# Fitting an antibody to the helix and hairpin of Rpo5

A protein surface that mixes charged and oily side chains poses an awkward problem. Covering the oily groups is usually favorable, but any charge or backbone group buried along with them loses its water and needs a new partner. Our target, the archaeal DNA-directed RNA polymerase subunit Rpo5, presents this mixture where a helix lies beside a hairpin of two strands.

Target sequence: MPRKFDVLEHELVPKHVLLSKEEANRLLKAMGLKKSELPWIYSTDPVARALKAKPGDVIMIIRQSPTAGESVAFRLVMRG

The binder is an antibody Fv, with starting sequences: VH: QVQLQESGPGLVKPSETLSLTCTVSGFSISDYDLHWVRQAPGKGLEWLGVIRSNGATYYNTPFTSRLTISVDTSKNQFSLKLSSVTAADTAVYYCARLDNGVLYHWGQGTLVTVSS VL: EIVLTQSPDFQSVTPKEKVTITCRASQSVNINLHWYQQKPDQSPKLLIKHAFISASGIPSRFSGSGSGTDFTLTINSLEAEDAATYYCQQSRSGPWTFGQGTKLEIK

Structure prediction before any mutation:
Amino acid sequence: MPRKFDVLEHELVPKHVLLSKEEANRLLKAMGLKKSELPWIYSTDPVARALKAKPGDVIMIIRQSPTAGESVAFRLVMRG
Amino acid sequence: QVQLQESGPGLVKPSETLSLTCTVSGFSISDYDLHWVRQAPGKGLEWLGVIRSNGATYYNTPFTSRLTISVDTSKNQFSLKLSSVTAADTAVYYCARLDNGVLYHWGQGTLVTVSS
Amino acid sequence: EIVLTQSPDFQSVTPKEKVTITCRASQSVNINLHWYQQKPDQSPKLLIKHAFISASGIPSRFSGSGSGTDFTLTINSLEAEDAATYYCQQSRSGPWTFGQGTKLEIK
Repeated sequence: MPRKFDVLEHELVPKHVLLSKEEANRLLKAMGLKKSELPWIYSTDPVARALKAKPGDVIMIIRQSPTAGESVAFRLVMRG
Repeated sequence: QVQLQESGPGLVKPSETLSLTCTVSGFSISDYDLHWVRQAPGKGLEWLGVIRSNGATYYNTPFTSRLTISVDTSKNQFSLKLSSVTAADTAVYYCARLDNGVLYHWGQGTLVTVSS
Repeated sequence: EIVLTQSPDFQSVTPKEKVTITCRASQSVNINLHWYQQKPDQSPKLLIKHAFISASGIPSRFSGSGSGTDFTLTINSLEAEDAATYYCQQSRSGPWTFGQGTKLEIK
């Protein structure tokens, strides 16, 4: 049985945050993006399953740089 | 459950080295990025630096020659050393753990006074 | 280095009023802007992460908005316990920086 939180806490995996519907709507509006413009992640992906993400949800991906900077990316959850 | 606790001398003489330890519980320090932040009395927050989970460090510009952040994984502790201190280094020092890109877990802070 | 300038530095406020605190970045930080509350003799407490997202357990009267260089923390119906100093902080680029703080006091 895979440990749900072990996947999310693994140091080599970028941090993933499941956004609420309201957070996703505000984020996309602020960034001038549509859901249709987002790269995909399937609902069957181990990370999407660990977050209990459903098709139509948006996942925020947080990566740390060597110089302490942070990058943020987004994925639309698709039915896999 | 996740806890961080700063410890070390509260009084340090000018020109000497300020040395603090952050002892953590509820997680392994090798799995997280760990930060130091300070606050001079009555002043704002000042970021000092980070040690990454892979051991890499990055320090705020004014401190690059005086600051060392290191880990002791066997004791589940990380530390700060600040050399050649002056009265301007008097502050409350906080250790903090990075969670999903933000400093969510903080120690209680410890006051260090630099005085003769 | 990215400088964060908060406004106002200080505000005396009445309970139940709407309070707005702004944070302006010297260059774009996208959405990598976070808000902390600090009460006297306490550690900073995360309120809002990535401009919009409430931290766990934060009352709904706190909200964040903005992207790029202009950000706002709003307290929609101030309570007496919200008297504190508020800081914005950017994580877009090292070194990480904090705003100078905004102190709210109850009238």

Binder residues are marked heavy or light, and numbering runs sequentially along each chain rather than following an antibody scheme. Each variant makes one swap in the current lead, initially the starting design, and is compared with that lead. All structures and binding effects here are computed predictions, not laboratory measurements.

## The light chain along the helix

Light I53, in CDR-L2, rests against the target's E23. What's the likely effect of light I53N?

Prediction: Likely a loss in binding. The variant has no reliable pose, so its contacts are unknown. Asparagine is similar in size to isoleucine but polar, which suggests that this position prefers hydrocarbon. The isoleucine stays.

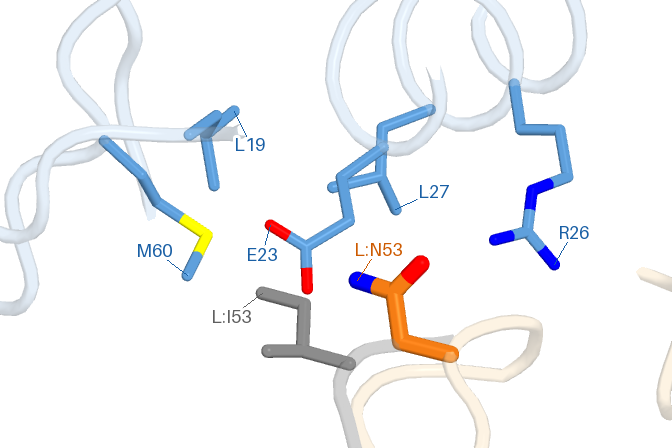
Light I53N, with the old side chain in gray, the new one in orange, and target residues L19, E23, R26, L27 and M60 in blue. Only one of the repeated predictions is pictured each time, with dashes for its possible hydrogen bonds; the text counts only contacts that most of the models share.

Next door, light F52 lies against the target's R26 and L27. Is the light F52A variant a poorer binder than the current lead?

Prediction: No, it is a better binder. Alanine keeps the R26 contact, while light I53 now reaches the target's L27 and light I31 reaches its M31. Some packing is lost: heavy L98, light N32 and light H50 ease off the target's Q64, E70 and M60, respectively. Removing the ring may let neighboring side chains settle against the helix. Light F52A is carried forward.

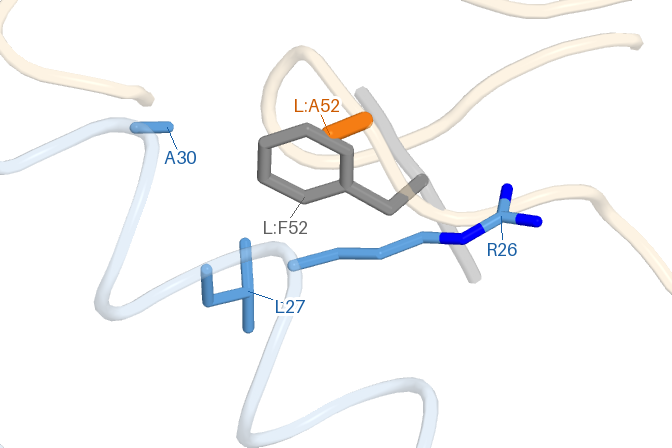
Light F52A beside target residues R26, L27 and A30.

Light I31, in CDR-L1, now touches the target's M31 and F74. Does light I31Y compromise recognition of the target?

Prediction: Yes, severely. No dependable pose emerges. Tyrosine's long, rigid ring and polar tip may not fit an oily space that accommodates isoleucine, and the swap is dropped.

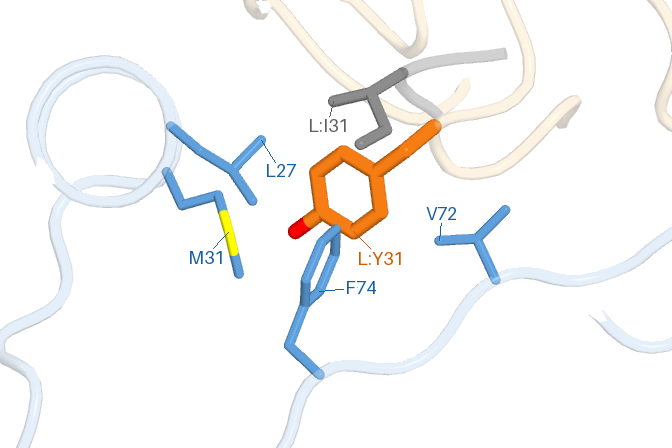
Light I31Y with target residues L27, M31, V72 and F74.

## The heavy chain at the hairpin tip and a nearby strand

Heavy Y58, in CDR-H2, covers the target's T67 and A68. What should we expect heavy Y58K to do to binding, if anything?

Prediction: Probably weaken it. Lysine still touches T67 but loses A68. A narrow, flexible chain seems a poor substitute for a flat ring against this turn, so the lead keeps its tyrosine.

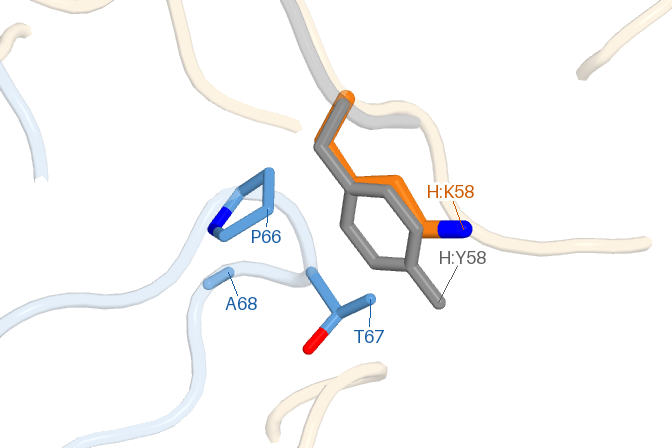
Heavy Y58K beside target residues P66, T67 and A68.

Heavy N100, in CDR-H3, contacts the target's V17. Does heavy N100F improve binding?

Prediction: No, binding is neither better nor worse. Phenylalanine keeps V17 and also reaches the target's K15, but the added contact brings no clear benefit. The lead is unchanged.

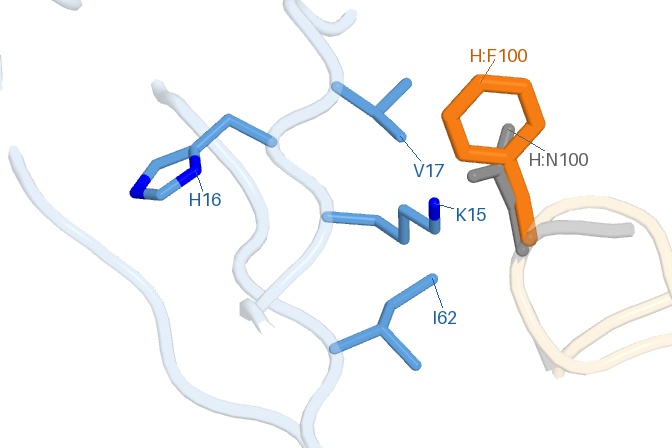
Heavy N100F with target residues K15, H16, V17 and I62.

## The light loops where helix meets sheet

Light N30, in CDR-L1, has no consistent contact with the target. Is the light N30F variant a stronger or weaker binder than the current lead?

Prediction: Stronger. The ring settles on the target's M31, V72 and F74, a hydrophobic patch spanning helix and strand. Elsewhere, heavy L98 regains the target's Q64, and light N32 and light H50 pick up hydrogen bonds to its E70. Shielding the patch from water is a likely source of the gain. Light N30F joins light F52A in the lead.

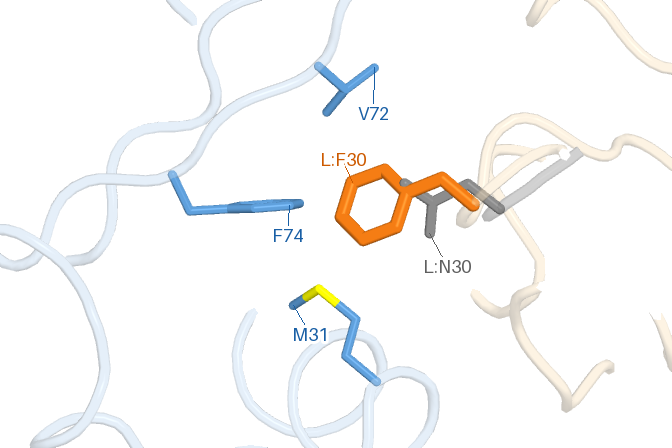
Light N30F with target residues M31, V72 and F74.

Light A52 sits against the target's R26. What's the likely effect of light A52D?

Prediction: Likely a large loss in binding. Aspartate beside arginine might suggest a salt bridge, but the variant cannot be placed on the target with any certainty. Perhaps the carboxylate would shed water without reaching a good pairing geometry. Alanine stays.

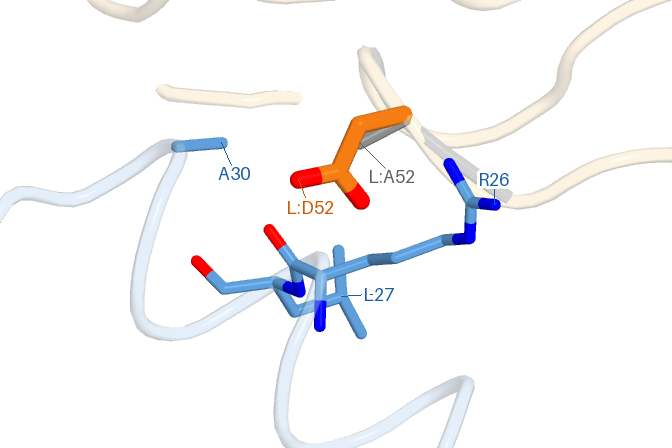
Light A52D laid onto the earlier design's pose, with target residues R26, L27 and A30.

Light A52G removes the methyl group from the same alanine that touches the target's R26. Is this variant a poorer binder than the current lead?

Prediction: Yes, a much poorer one. The glycine backbone hydrogen-bonds to R26, and light I31 and light I53 gain contacts with the target's V72 and M60, respectively. These contacts do not explain the loss. Glycine may loosen the loop, or the methyl may supply packing that matters. The swap is set aside.

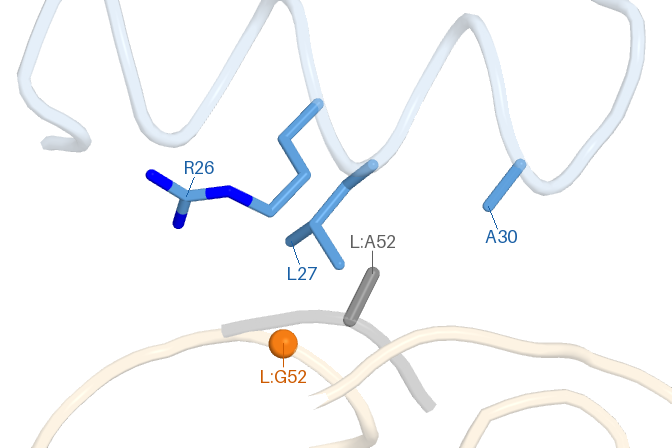
Light A52G beside target residues R26, L27 and A30.

## CDR-H2 around the turn

Heavy A56 makes no lasting contact with Rpo5. Does heavy A56N compromise recognition?

Prediction: No, recognition is essentially unaffected. Asparagine finds no steady partner either, probably because the position lies outside the contact surface. The lead retains alanine.

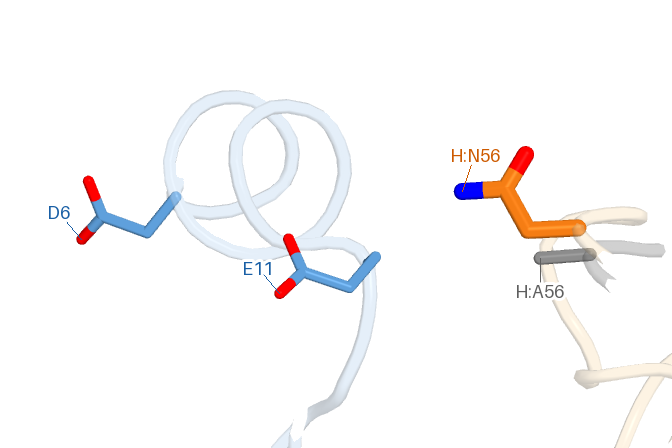
Heavy A56N with target residues D6 and E11.

Heavy Y58F takes the hydroxyl off the ring that covers the target's T67 and A68. What would you expect that to do to binding strength?

Prediction: Probably nothing. Phenylalanine touches the same two residues. Taken with the lysine variant, this suggests that the ring does the work and the hydroxyl is dispensable. Tyrosine remains in the lead.

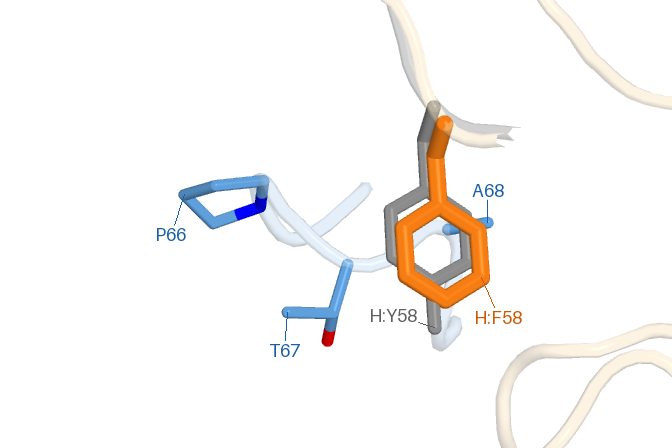
Heavy Y58F beside target residues P66, T67 and A68.

Heavy R52 hydrogen-bonds to the backbone of the target's S65. Does heavy R52H represent an improvement in binding?

Prediction: Yes, an improvement. Histidine keeps that bond, adds another to the backbone of the target's P66, and leans against the proline. A compact polar ring plausibly matches the turn better than a long arginine, with less flexibility to give up on binding. Heavy R52H is carried forward.

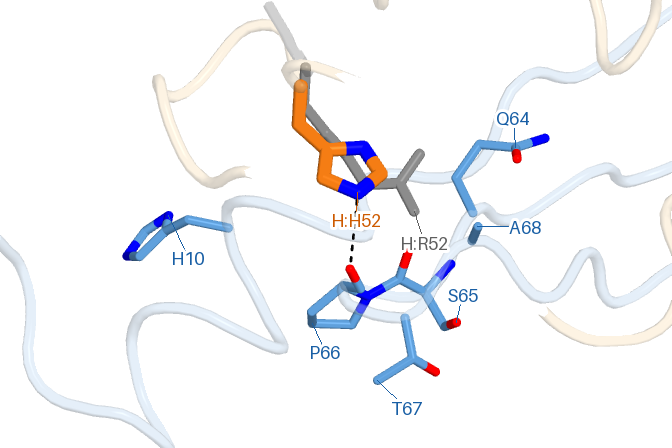
Heavy R52H with target residues H10, Q64, S65, P66, T67 and A68.

## Across the hairpin and the helix

Light N32 hydrogen-bonds to both the backbone and the side chain of the target's E70. Is the light N32R variant a stronger or weaker binder than the current lead?

Prediction: Far weaker. Despite the opposite charges of arginine and glutamate, there is no trustworthy pose. Arginine is probably too long to reproduce the close bonds of the small amide, so asparagine is kept.

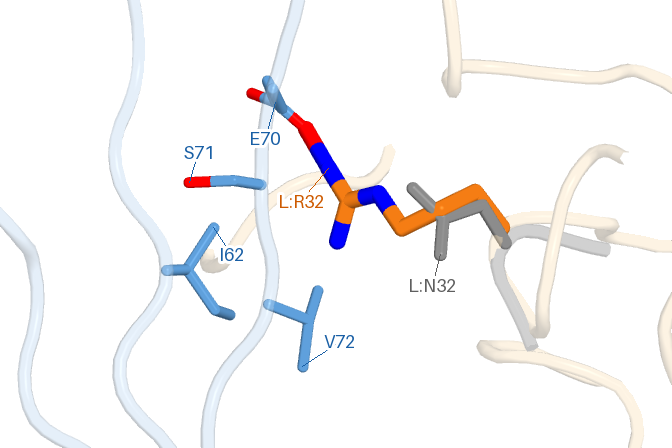
Light N32R with target residues I62, E70, S71 and V72.

In the current lead, light F30 rests on the target's M31 and F74. What's the likely effect of light F30V?

Prediction: Likely a loss in binding. Valine only grazes M31, and neighboring light I31 loses its contact with F74. Being hydrophobic is apparently not enough without the reach to cover the patch. Phenylalanine stays.

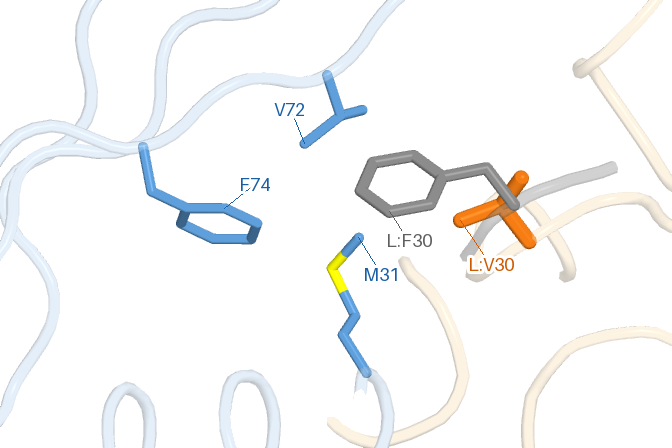
Light F30V with target residues M31, V72 and F74.

Light A52 still touches the target's R26, but the lead now includes heavy R52H. In this setting, does light A52D make a poorer binder?

Prediction: Yes, a far poorer one. The antibody adopts a different pose, in which the aspartate has no stable target contact. Two large predicted losses suggest that an acid here is incompatible with the fit along the helix. The lead keeps alanine.

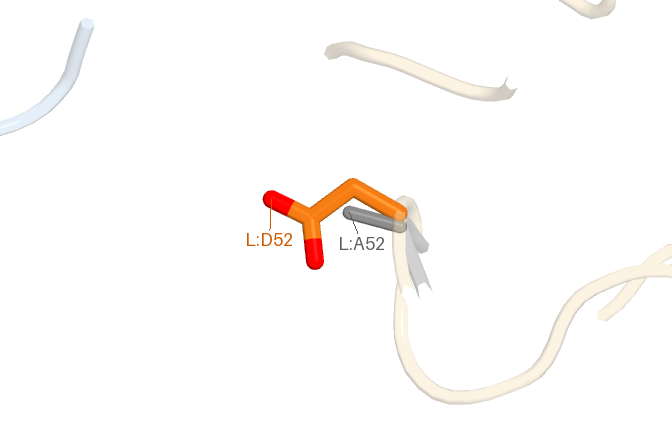
Light A52D, with the old binder laid onto the new pose and no target residue close enough to be drawn.

Heavy Y58 still covers the target's T67 and A68, now sharing the turn with heavy H52. Does heavy Y58F compromise recognition alongside this new neighbor?

Prediction: No, recognition is about the same. Both contacts persist, again suggesting that the hydroxyl contributes little. The lead is unchanged.

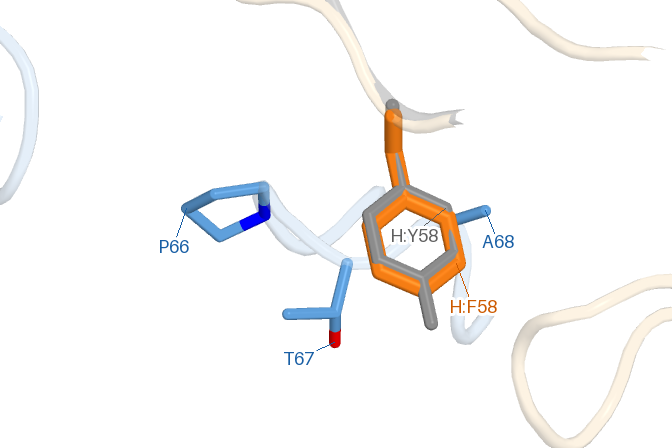
Heavy Y58F with target residues P66, T67 and A68.

## The whole interface

The best design of the series combines light F52A, light N30F and heavy R52H. It is predicted to bind far better than the starting design, and its interface is modelled with confidence.

Final sequences: VH: QVQLQESGPGLVKPSETLSLTCTVSGFSISDYDLHWVRQAPGKGLEWLGVIHSNGATYYNTPFTSRLTISVDTSKNQFSLKLSSVTAADTAVYYCARLDNGVLYHWGQGTLVTVSS VL: EIVLTQSPDFQSVTPKEKVTITCRASQSVFINLHWYQQKPDQSPKLLIKHAAISASGIPSRFSGSGSGTDFTLTINSLEAEDAATYYCQQSRSGPWTFGQGTKLEIK

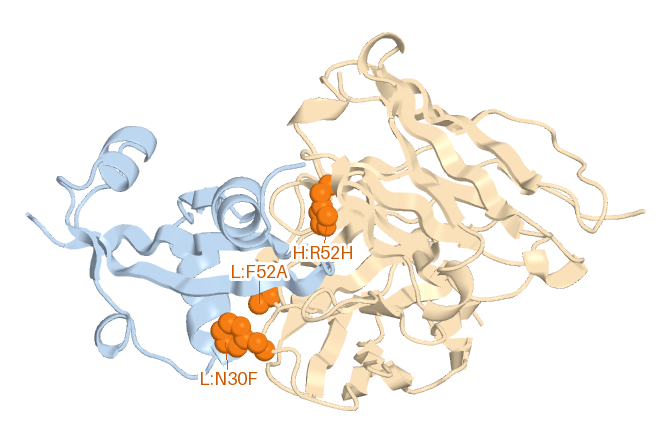
The final complex, with the target in pale blue, the binder in pale orange, and the side chains that differ from the start as orange spheres.

Where the target's helix meets its sheet, the predictions favor hydrophobic side chains of the right shape. Phenylalanine at light 30 and isoleucine at light 31 cover the target's M31 and F74, while isoleucine at light 53 lies against its E23 and L27. At light 52, beside the target's R26, alanine is preferred to phenylalanine, glycine and aspartate.

Along the hairpin, they favor compact hydrogen-bonding groups. Light N32, H50 and S91 bond to the target's E70 side chain, and light N32, S91 and R92 engage its backbone. At the tip, histidine at heavy 52 bonds to the backbone of the target's S65 and P66, while either tyrosine or phenylalanine at heavy 58 covers its T67 and A68. Heavy W47 and light W96 also touch that alanine, though no variant tests them. Heavy 56 and heavy 100 are indifferent to the swaps tried.

The predictions argue against asparagine at light 30 or 53, a short valine at light 30, a bulky tyrosine at light 31, and lysine at heavy 58. They also warn against adding a charge simply because its opposite is nearby: aspartate at light 52 and arginine at light 32 both bring large predicted losses. At these positions, fit appears to matter more than matching charges.